# Side-chain replacements in a minibinder against a NimC/NimA family protein

The target was a NimC/NimA family protein from Bacillota, and the sequence used may represent a single domain of it. The site spanned strands, loops and helices, mixing aromatic residues and prolines with charged side chains.

Target sequence: MNKIVEALKKAGTFFIATEDGDQPRVRPFGAVLEYDGKPYLCTGNAKPCFAQMKANPKVEISATYPDHSWLRLTAKVEPIDSDDIRAAMLEEYPELKGMYHVGDGIFEVLEIKEASGGIYSFGAEPVIL

The starting minibinder, 63 residues long: GYSVEVAVEQPDGEALLEYTVRREDGSVAVYVRADPDEVFPSREDLYKEALRLALQQARALAR

Here is the predicted structure of the unmutated complex.
């Protein structure tokens, strides 16, 4: 499994920071998919975070784990126009079907690209992803 | 294994969501309170978002 996908799935909830001009913004995400070995996020294209990611693809991702370790990743996100990936995301997270469907003109998938970072803890060596 | 509790607030269009994921013994495994940074057409839609996140979290803990 892709190391980024594994780390994000293990967290369950992870927070994605975006840039809104000079204002940092952050909100929870909960879905991540591996498709053809690459990690994908999803959102609706009317959400402010989508507009922010389109304007500046640089993001930071943070999460905590039950053992008090934490994830920090720096990455870029790129919207990918693929109905195959949209369909795969909806099958991975069926609860999204209450809000989205393939071809609705709303549901977007985004590849996580150029990710760097790791899982950190107090008093132990970080796990570099 | 896990149970979820979800609450939402949308006073004057400002959205807040909250969820708690508990272990079988009743202890809190995860607690989140956050602004989803989104305009929701209804309280029901905000609740669905919070429930979605809570269920995704519970599924992650069950792995």
């Amino acid at each position: 499994m892709n190391k980024i996908v594994e780390a994000l799935k293990k967290a369950g909830t992870f927070f994605i920071a975006t840039e809104d001009g000079d204002q940092p913004r952050v909100r929870p995400f909960g879905a991540v998919l591996e498709y053809d070995g690459k990690p994908y996020l999803c959102t609706g294209n009317a959400k402010p975070c989508f507009a922010q990611m389109k304007a500046n693809p640089k993001v930071e991702i943070s999460a905590t784990y039950p053992d008090h370790s934490w994830l920090r990743l720096t990455a870029k996100v790129e919207p990918i126009d693929s109905d195959d990936i949209r369909a795969a995301m909806l099958e991975e997270y069926p609860e999204l079907k209450g809000m989205y469907h393939v071809g609705d003109g709303i549901f977007e998938v985004l590849e996580i690209k150029e990710a760097s970072g790791g899982i950190y803890s107090f008093g132990a060596e970080p796990v570099i992803l | 294994g896990y149970s979820v509790e979800v609450a939402v607030e949308q006073p004057d269009g400002e959205a807040l969501l909250e969820y708690t994921v508990r272990r079988e013994d009743g202890s809190v495994a995860v607690y989140v309170r956050a602004d989803p940074d989104e305009v929701f057409p209804s309280r029901e839609d905000l609740y669905k978002e919070a429930l979605r996140l809570a269920l995704q979290q519970a599924r992650a803990l069950a792995r």

Every statement about binding here rests on an assessment of modelled complexes, so structures and outcomes alike were computed, not measured. Each design was compared with the parent, meaning the best design up to that point.

## R59Q

Arg59, on the binder's helix, formed a salt bridge with target Glu95. With glutamine in its place, computed binding went down. The design had no reliable modelled pose, so the loss of the charge pair is only a likely explanation.

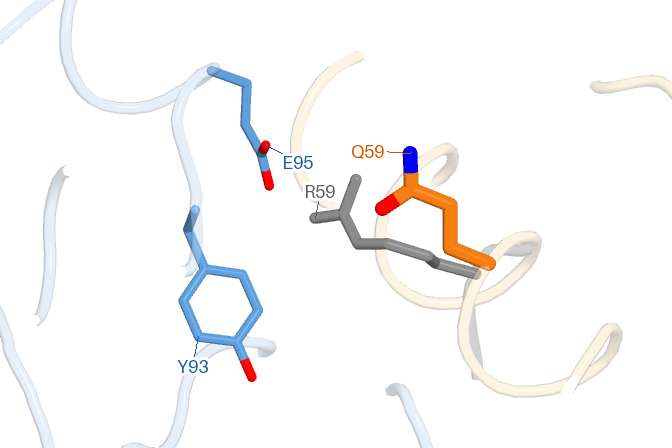
R59Q laid onto the parent's pose, with the old side chain gray, the new one orange, and target Tyr93 and Glu95 blue. In every panel, a dashed line is a polar contact in that particular model; the text goes by what most predictions agree on, which may be fewer bonds.

## L53K

Lysine replaced Leu53, a binder helix residue that rested against target Pro28 and Phe29. The design came out behind in the prediction. It could not be placed with confidence, perhaps because a charged group is costly to bury against nonpolar rings.

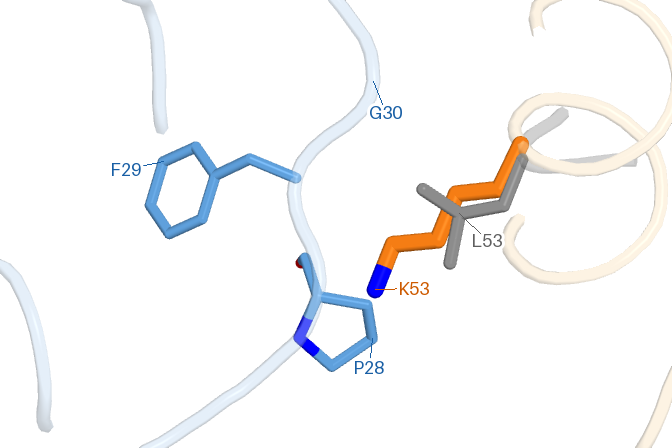
L53K overlaid on the parent's pose, beside target Pro28, Phe29 and Gly30.

## Q56A

The binder's helical Gln56 touched target Gly30, Ala31, Tyr93 and Glu95, and hydrogen-bonded to that glutamate. Shortening it to alanine was predicted to impair binding. No dependable pose emerged, but a methyl group presumably could not span the same surface.

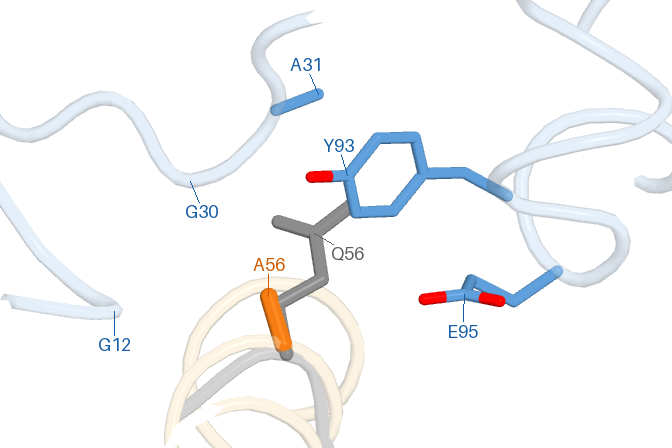
Q56A with target Gly12, Gly30, Ala31, Tyr93 and Glu95.

## L53Y

Binder Leu53, over target Pro28 and Phe29, was next changed to tyrosine. Computed binding fell, and the pose was uncertain. Taken with the lysine result, this suggested a spot suited to a moderately sized, wholly nonpolar side chain.

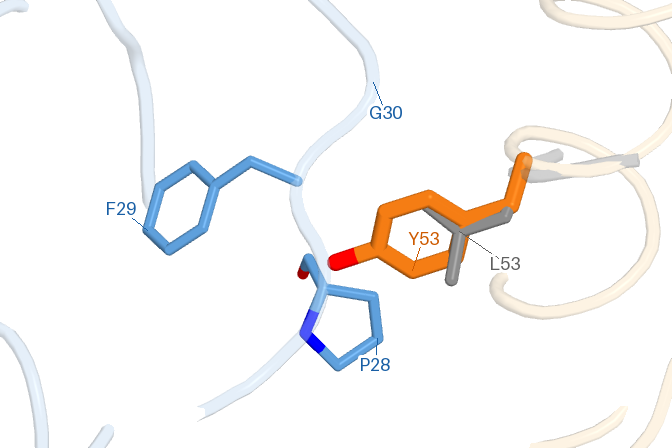
L53Y laid onto the parent's pose, near target Pro28, Phe29 and Gly30.

## Q57E + R59F

Two binder helix residues changed together. Gln57 hydrogen-bonded to the backbone of target Ala11 and Thr13 and to the Thr13 side chain, while Arg59 paired with target Glu95. The prediction put this design behind the parent, without a trustworthy pose. Either replacement could have disrupted polar contacts.

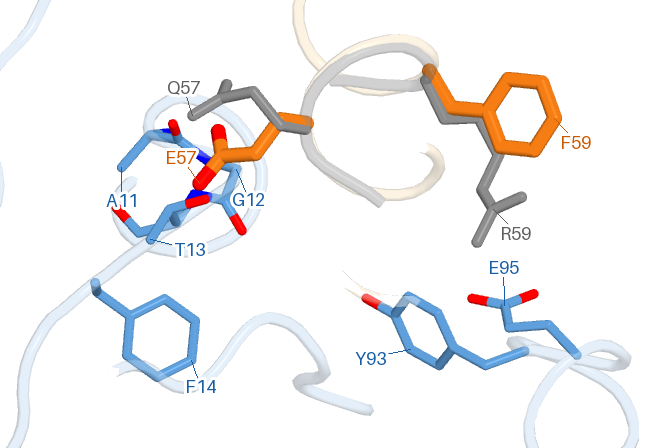
Q57E + R59F on the parent's pose, with target residues including Ala11, Thr13 and Glu95.

## D35G + R63K

Both positions lay in binder loops: Asp35 only grazed target Val26, Arg27 and Pro28, and Arg63 sat near the like charge of target Lys9. The pair was predicted to impair binding. No reliable pose was found, and the old contacts did not explain the loss.

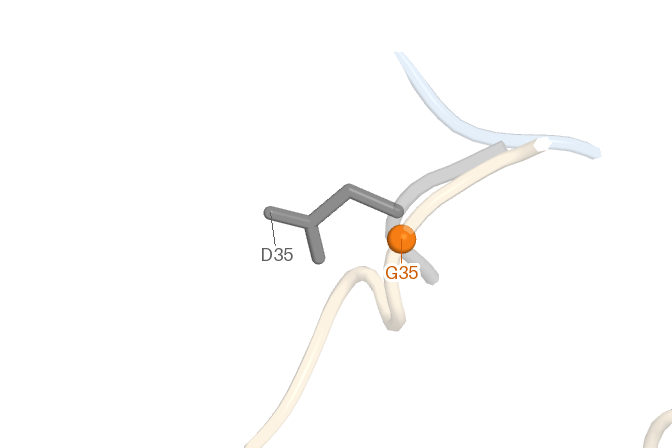
D35G on the parent's pose, with no target residue near enough to draw.

## R52F

Arg52, on the binder's helix, lay against target Glu95 and Leu96, with its positive charge close to target Lys47. With phenylalanine there, computed binding went up, and this design replaced the start as the parent.

The ring kept the Glu95 and Leu96 contacts and also reached target Gly30, Ala31 and Tyr93. Broader packing and relief of charge repulsion probably outweighed losses elsewhere, including a hydrogen bond from binder Tyr19 to target Thr13.

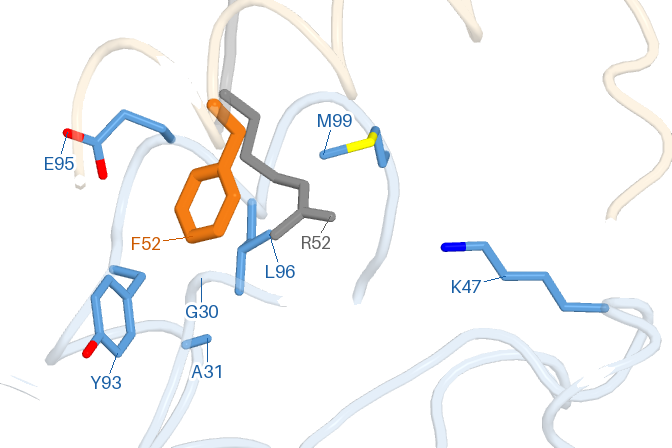
R52F among target Gly30, Ala31, Lys47, Tyr93, Glu95, Leu96 and Met99.

## V32L

Leucine replaced Val32, which touched target Phe15 from the binder's third strand. The design came out far ahead in the prediction and became the parent.

Leu32 met the same partner, and the hydrogen bond from binder Tyr19 to target Thr13 returned. The longer side chain may have fitted the aromatic ring more snugly, although the contacts alone did not account for so large a gain.

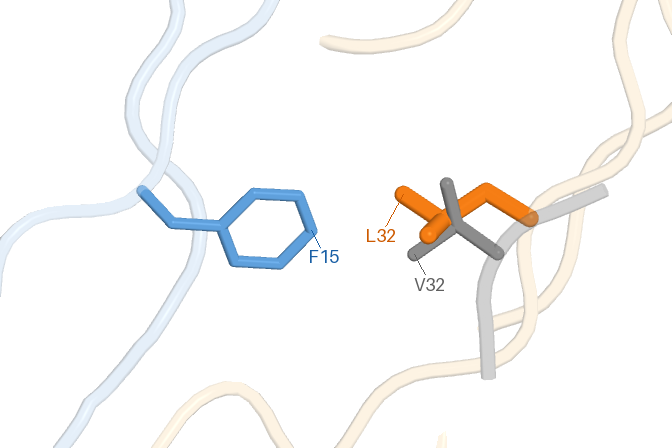
V32L beside target Phe15.

## D37G

Binder loop residue Asp37 lay against target Arg27 and formed a salt bridge with it. Replacing it with glycine left computed binding about the same, so the parent was kept. Gly37 only brushed target Arg27 and Pro48. The bridge was probably worth little, as is common where water competes for the charges.

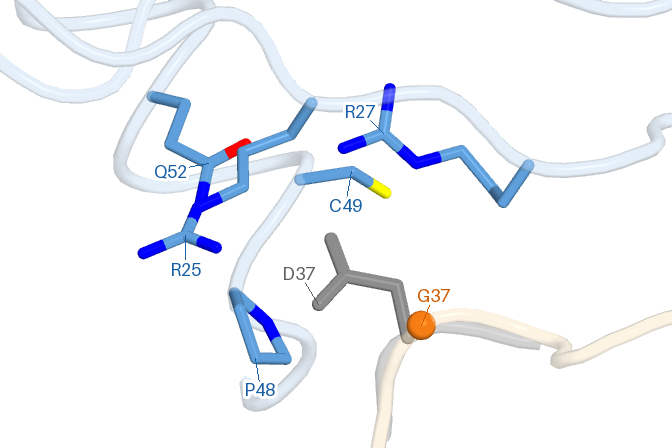
D37G with target residues including Arg25, Arg27 and Pro48.

## P36Q + R59H

In the binder, loop residue Pro36 made marginal contact with target Arg27 and Pro28, and helical Arg59 bridged to target Glu95. Changing both sent computed binding down.

Gln36 settled against Pro28, but His59 hardly reached Glu95. Loss of the salt bridge would fit the earlier replacements of Arg59, though removing proline may also have loosened the loop.

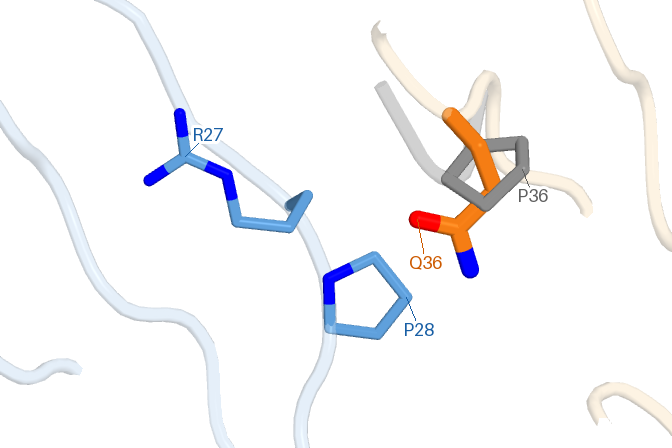
P36Q near target Arg27 and Pro28.

## E38W

In the parent, binder loop residue Glu38 both touched target Lys47 and formed a salt bridge with it. The tryptophan design came out level in the prediction and was not carried forward. Trp38 still lay against Lys47, so packing along the lysine's hydrocarbon chain may have offset the missing charge pair.

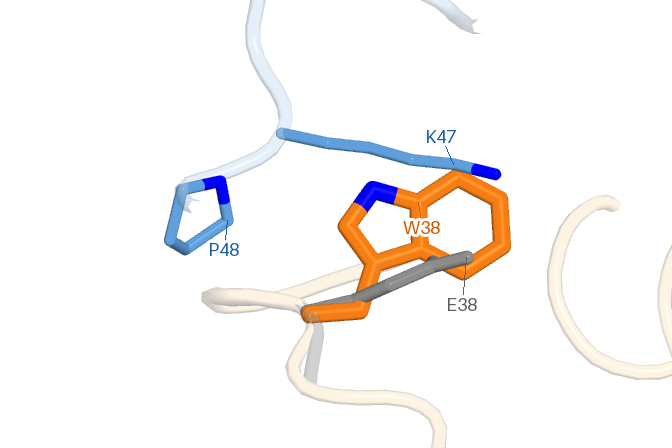
E38W with target Lys47 and Pro48.

## V30W + E38L

Val30, on the binder's third strand, had no consistent contact with the target, while binder Glu38 paired with target Lys47. Together the replacements were predicted to improve binding, and both passed into the new parent.

Trp30 reached target Thr64, Tyr65 and Pro66, and Leu38 stayed against Lys47. Binder Leu55 also gained contact with target Glu95. The surface newly covered by tryptophan is a plausible cause, but neither replacement was tested alone.

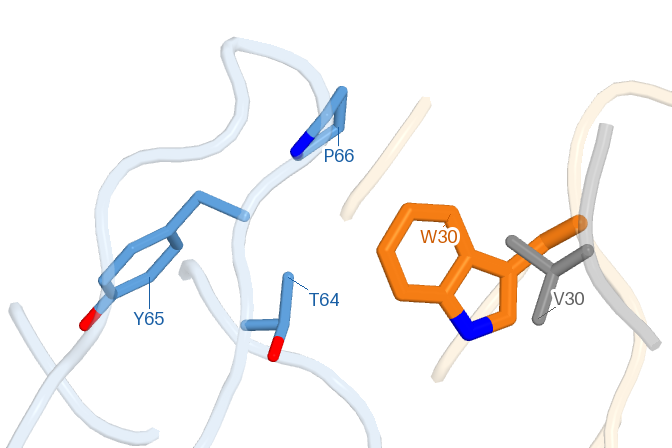
V30W beside target Thr64, Tyr65 and Pro66.

## F52R

Binder Phe52, which contacted target Gly30, Ala31, Tyr93, Glu95 and Leu96, was returned to arginine. Computed binding dropped sharply.

Arg52 touched target Leu96 and Met99 and again brought a positive charge near target Lys47. Binder Trp30 also left target Thr64, Tyr65 and Pro66 for Thr13, suggesting that position 52 influenced how the whole binder sat.

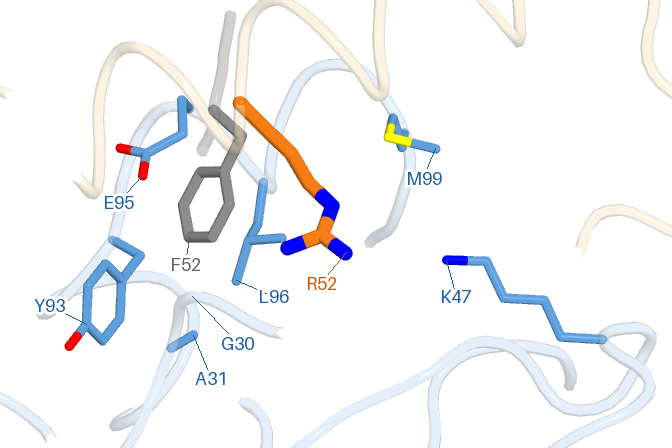
F52R with target residues including Lys47, Tyr93, Leu96 and Met99.

## F52L

Leucine took the place of binder Phe52 on the same target patch. The design came out behind the parent in the prediction.

Leu52 touched target Glu95, Leu96 and Met99 but missed Gly30, Ala31 and Tyr93, and binder Trp30 shifted as before. Because leucine is uncharged, avoiding repulsion was apparently only part of the phenylalanine's advantage. The ring's size and flat shape probably mattered too.

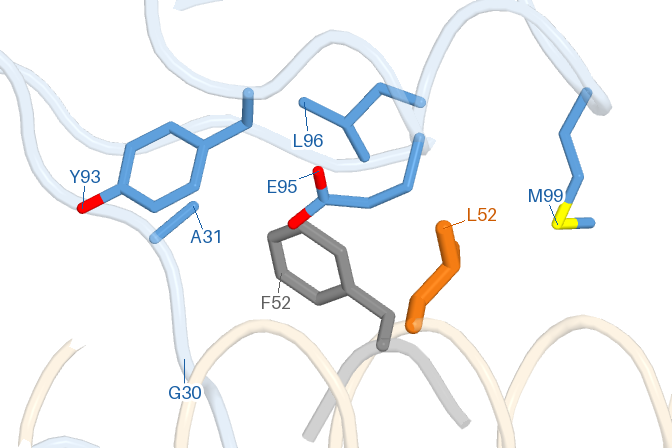
F52L among target Gly30, Ala31, Tyr93, Glu95, Leu96 and Met99.

## D35Y + F52V

Binder Asp35, which skimmed target Arg27 and Pro28, became tyrosine, while Phe52, beside target Tyr93 and its neighbours, became valine. The combination was predicted to impair binding severely.

Tyr35 remained at the fringe of the interface. Val52 had the same partners as Leu52, and binder Trp30 again lost its patch. The smaller valine may have left more space unfilled, but a cost from Tyr35 could not be excluded.

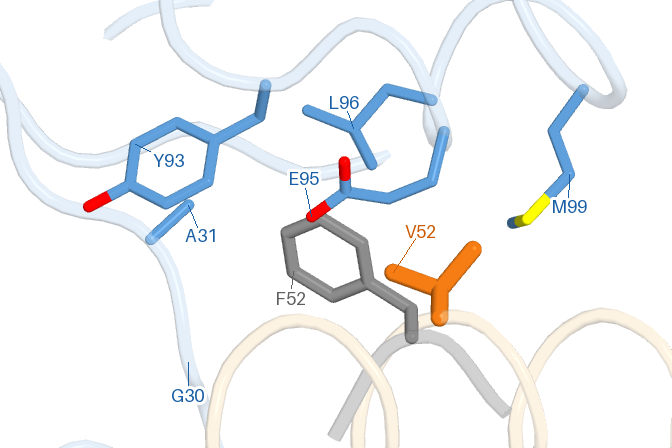
F52V with target residues including Tyr93, Glu95, Leu96 and Met99.

## D37E + F52I

This design lengthened binder Asp37, the partner of target Arg27, and put isoleucine where the Phe52 ring had reached target Gly30, Ala31 and Tyr93. Computed binding went down.

Glu37 kept the salt bridge, touched target Arg25 and hydrogen-bonded to target Gln52. Binder Ile52, however, reached only target Glu95, Leu96 and Met99, and binder Trp30 was displaced once more. The added loop contacts apparently could not make up for the missing ring.

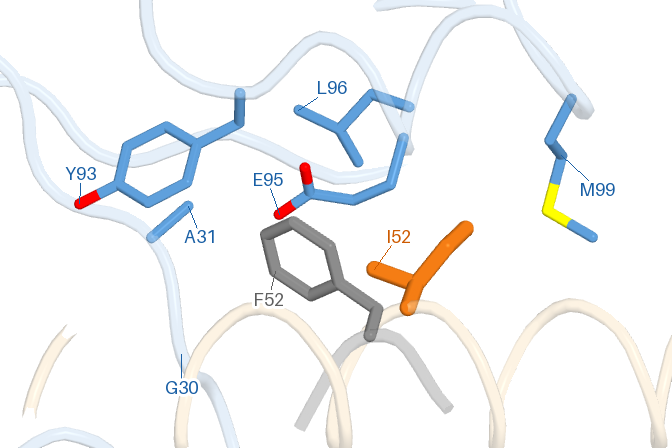
F52I among target Gly30, Ala31, Tyr93, Glu95, Leu96 and Met99.

## Q56N + Q57E

On the parent's helix, Gln56 rested against target Gly30 and Tyr93, and Gln57 hydrogen-bonded to target Ala11 and Thr13. With both replaced, the design fell far behind in the prediction.

Asn56 traded its packing for a hydrogen bond to the Gly30 backbone. Glu57 held on to Thr13 but lost the Ala11 backbone, probably because a carboxylate cannot donate a hydrogen bond as an amide does. Binder Trp30 also left its patch. The effects of the two replacements could not be separated.

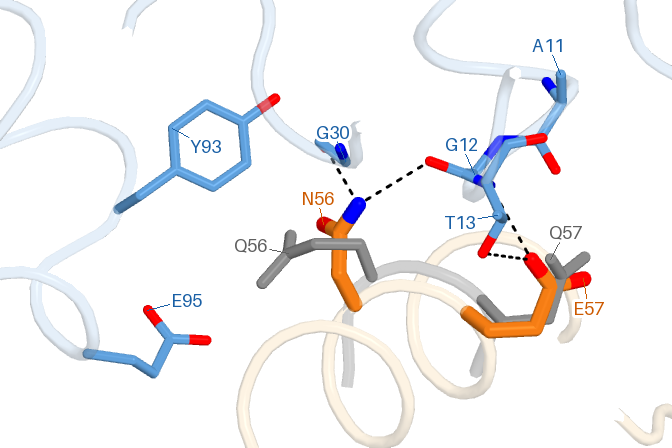
Q56N + Q57E with target residues including Ala11, Thr13, Gly30 and Tyr93.

## A60V

Ala60, near the end of the binder's helix, touched target Lys10. Valine there was predicted to impair binding. It kept that contact, but binder Gln56 lost target Gly30, and binder Arg63 moved away from target Lys9. The branched side chain may have nudged the helix outward, and valine is also less suited to helices than alanine.

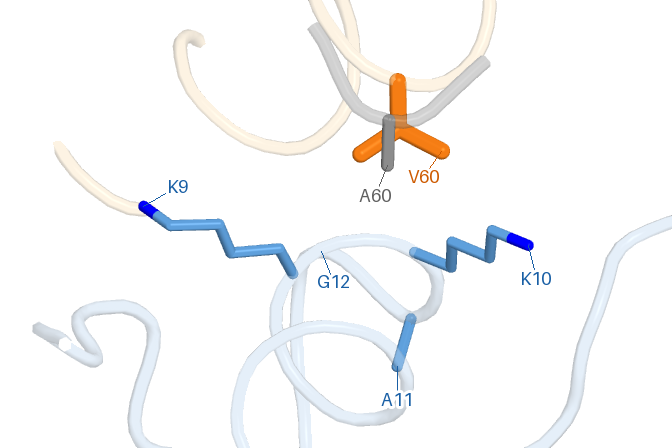
A60V near target Lys9, Lys10, Ala11 and Gly12.

## R63Q

The binder's terminal Arg63 lay against target Lys9, despite their like charges. Glutamine made essentially no difference to computed binding, and the parent was retained. Gln63 had no lasting target contact, so lost packing and relieved repulsion may have cancelled, or both may have been minor.

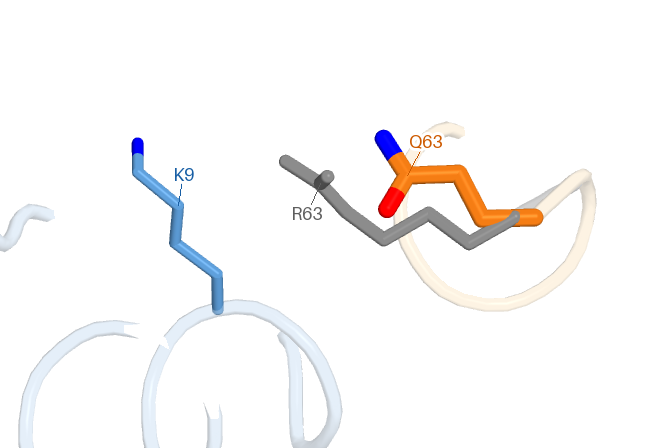
R63Q beside target Lys9.

## The final design: V30W + V32L + E38L + R52F

The best design overall carried V30W + V32L + E38L + R52F. It came out far ahead of the start in the prediction, and its interface was modelled with confidence.

Final sequence: GYSVEVAVEQPDGEALLEYTVRREDGSVAWYLRADPDLVFPSREDLYKEALFLALQQARALAR

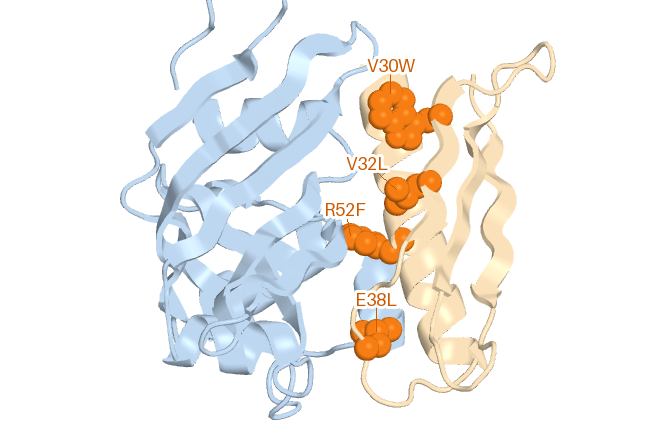
The whole final complex, with the target pale blue, the binder pale orange and the side chains that differ from the start as orange spheres.

## What this target wants from a binder

On the binder's helix, the predictions favored phenylalanine at position 52, reaching target Gly30, Ala31 and Tyr93, and leucine at 53, over target Pro28 and Phe29. Around these nonpolar contacts they favored glutamine at 56, arginine at 59 opposite target Glu95, and a small alanine at 60. Glutamine at 57, hydrogen-bonding to the target backbone, also appeared useful, though it was only ever changed alongside another residue.

On the binder's third strand, the predictions favored leucine at 32 against target Phe15. Tryptophan at 30, over target Thr64, Tyr65 and Pro66, was favored in combination with leucine at loop position 38. The charges at binder positions 37, 38 and 63 could each be removed with little computed effect.

The predictions argued against arginine or an aliphatic side chain in place of the binder's Phe52, lysine or tyrosine at 53, a shorter side chain at 56, loss of the arginine at 59, and valine at 60.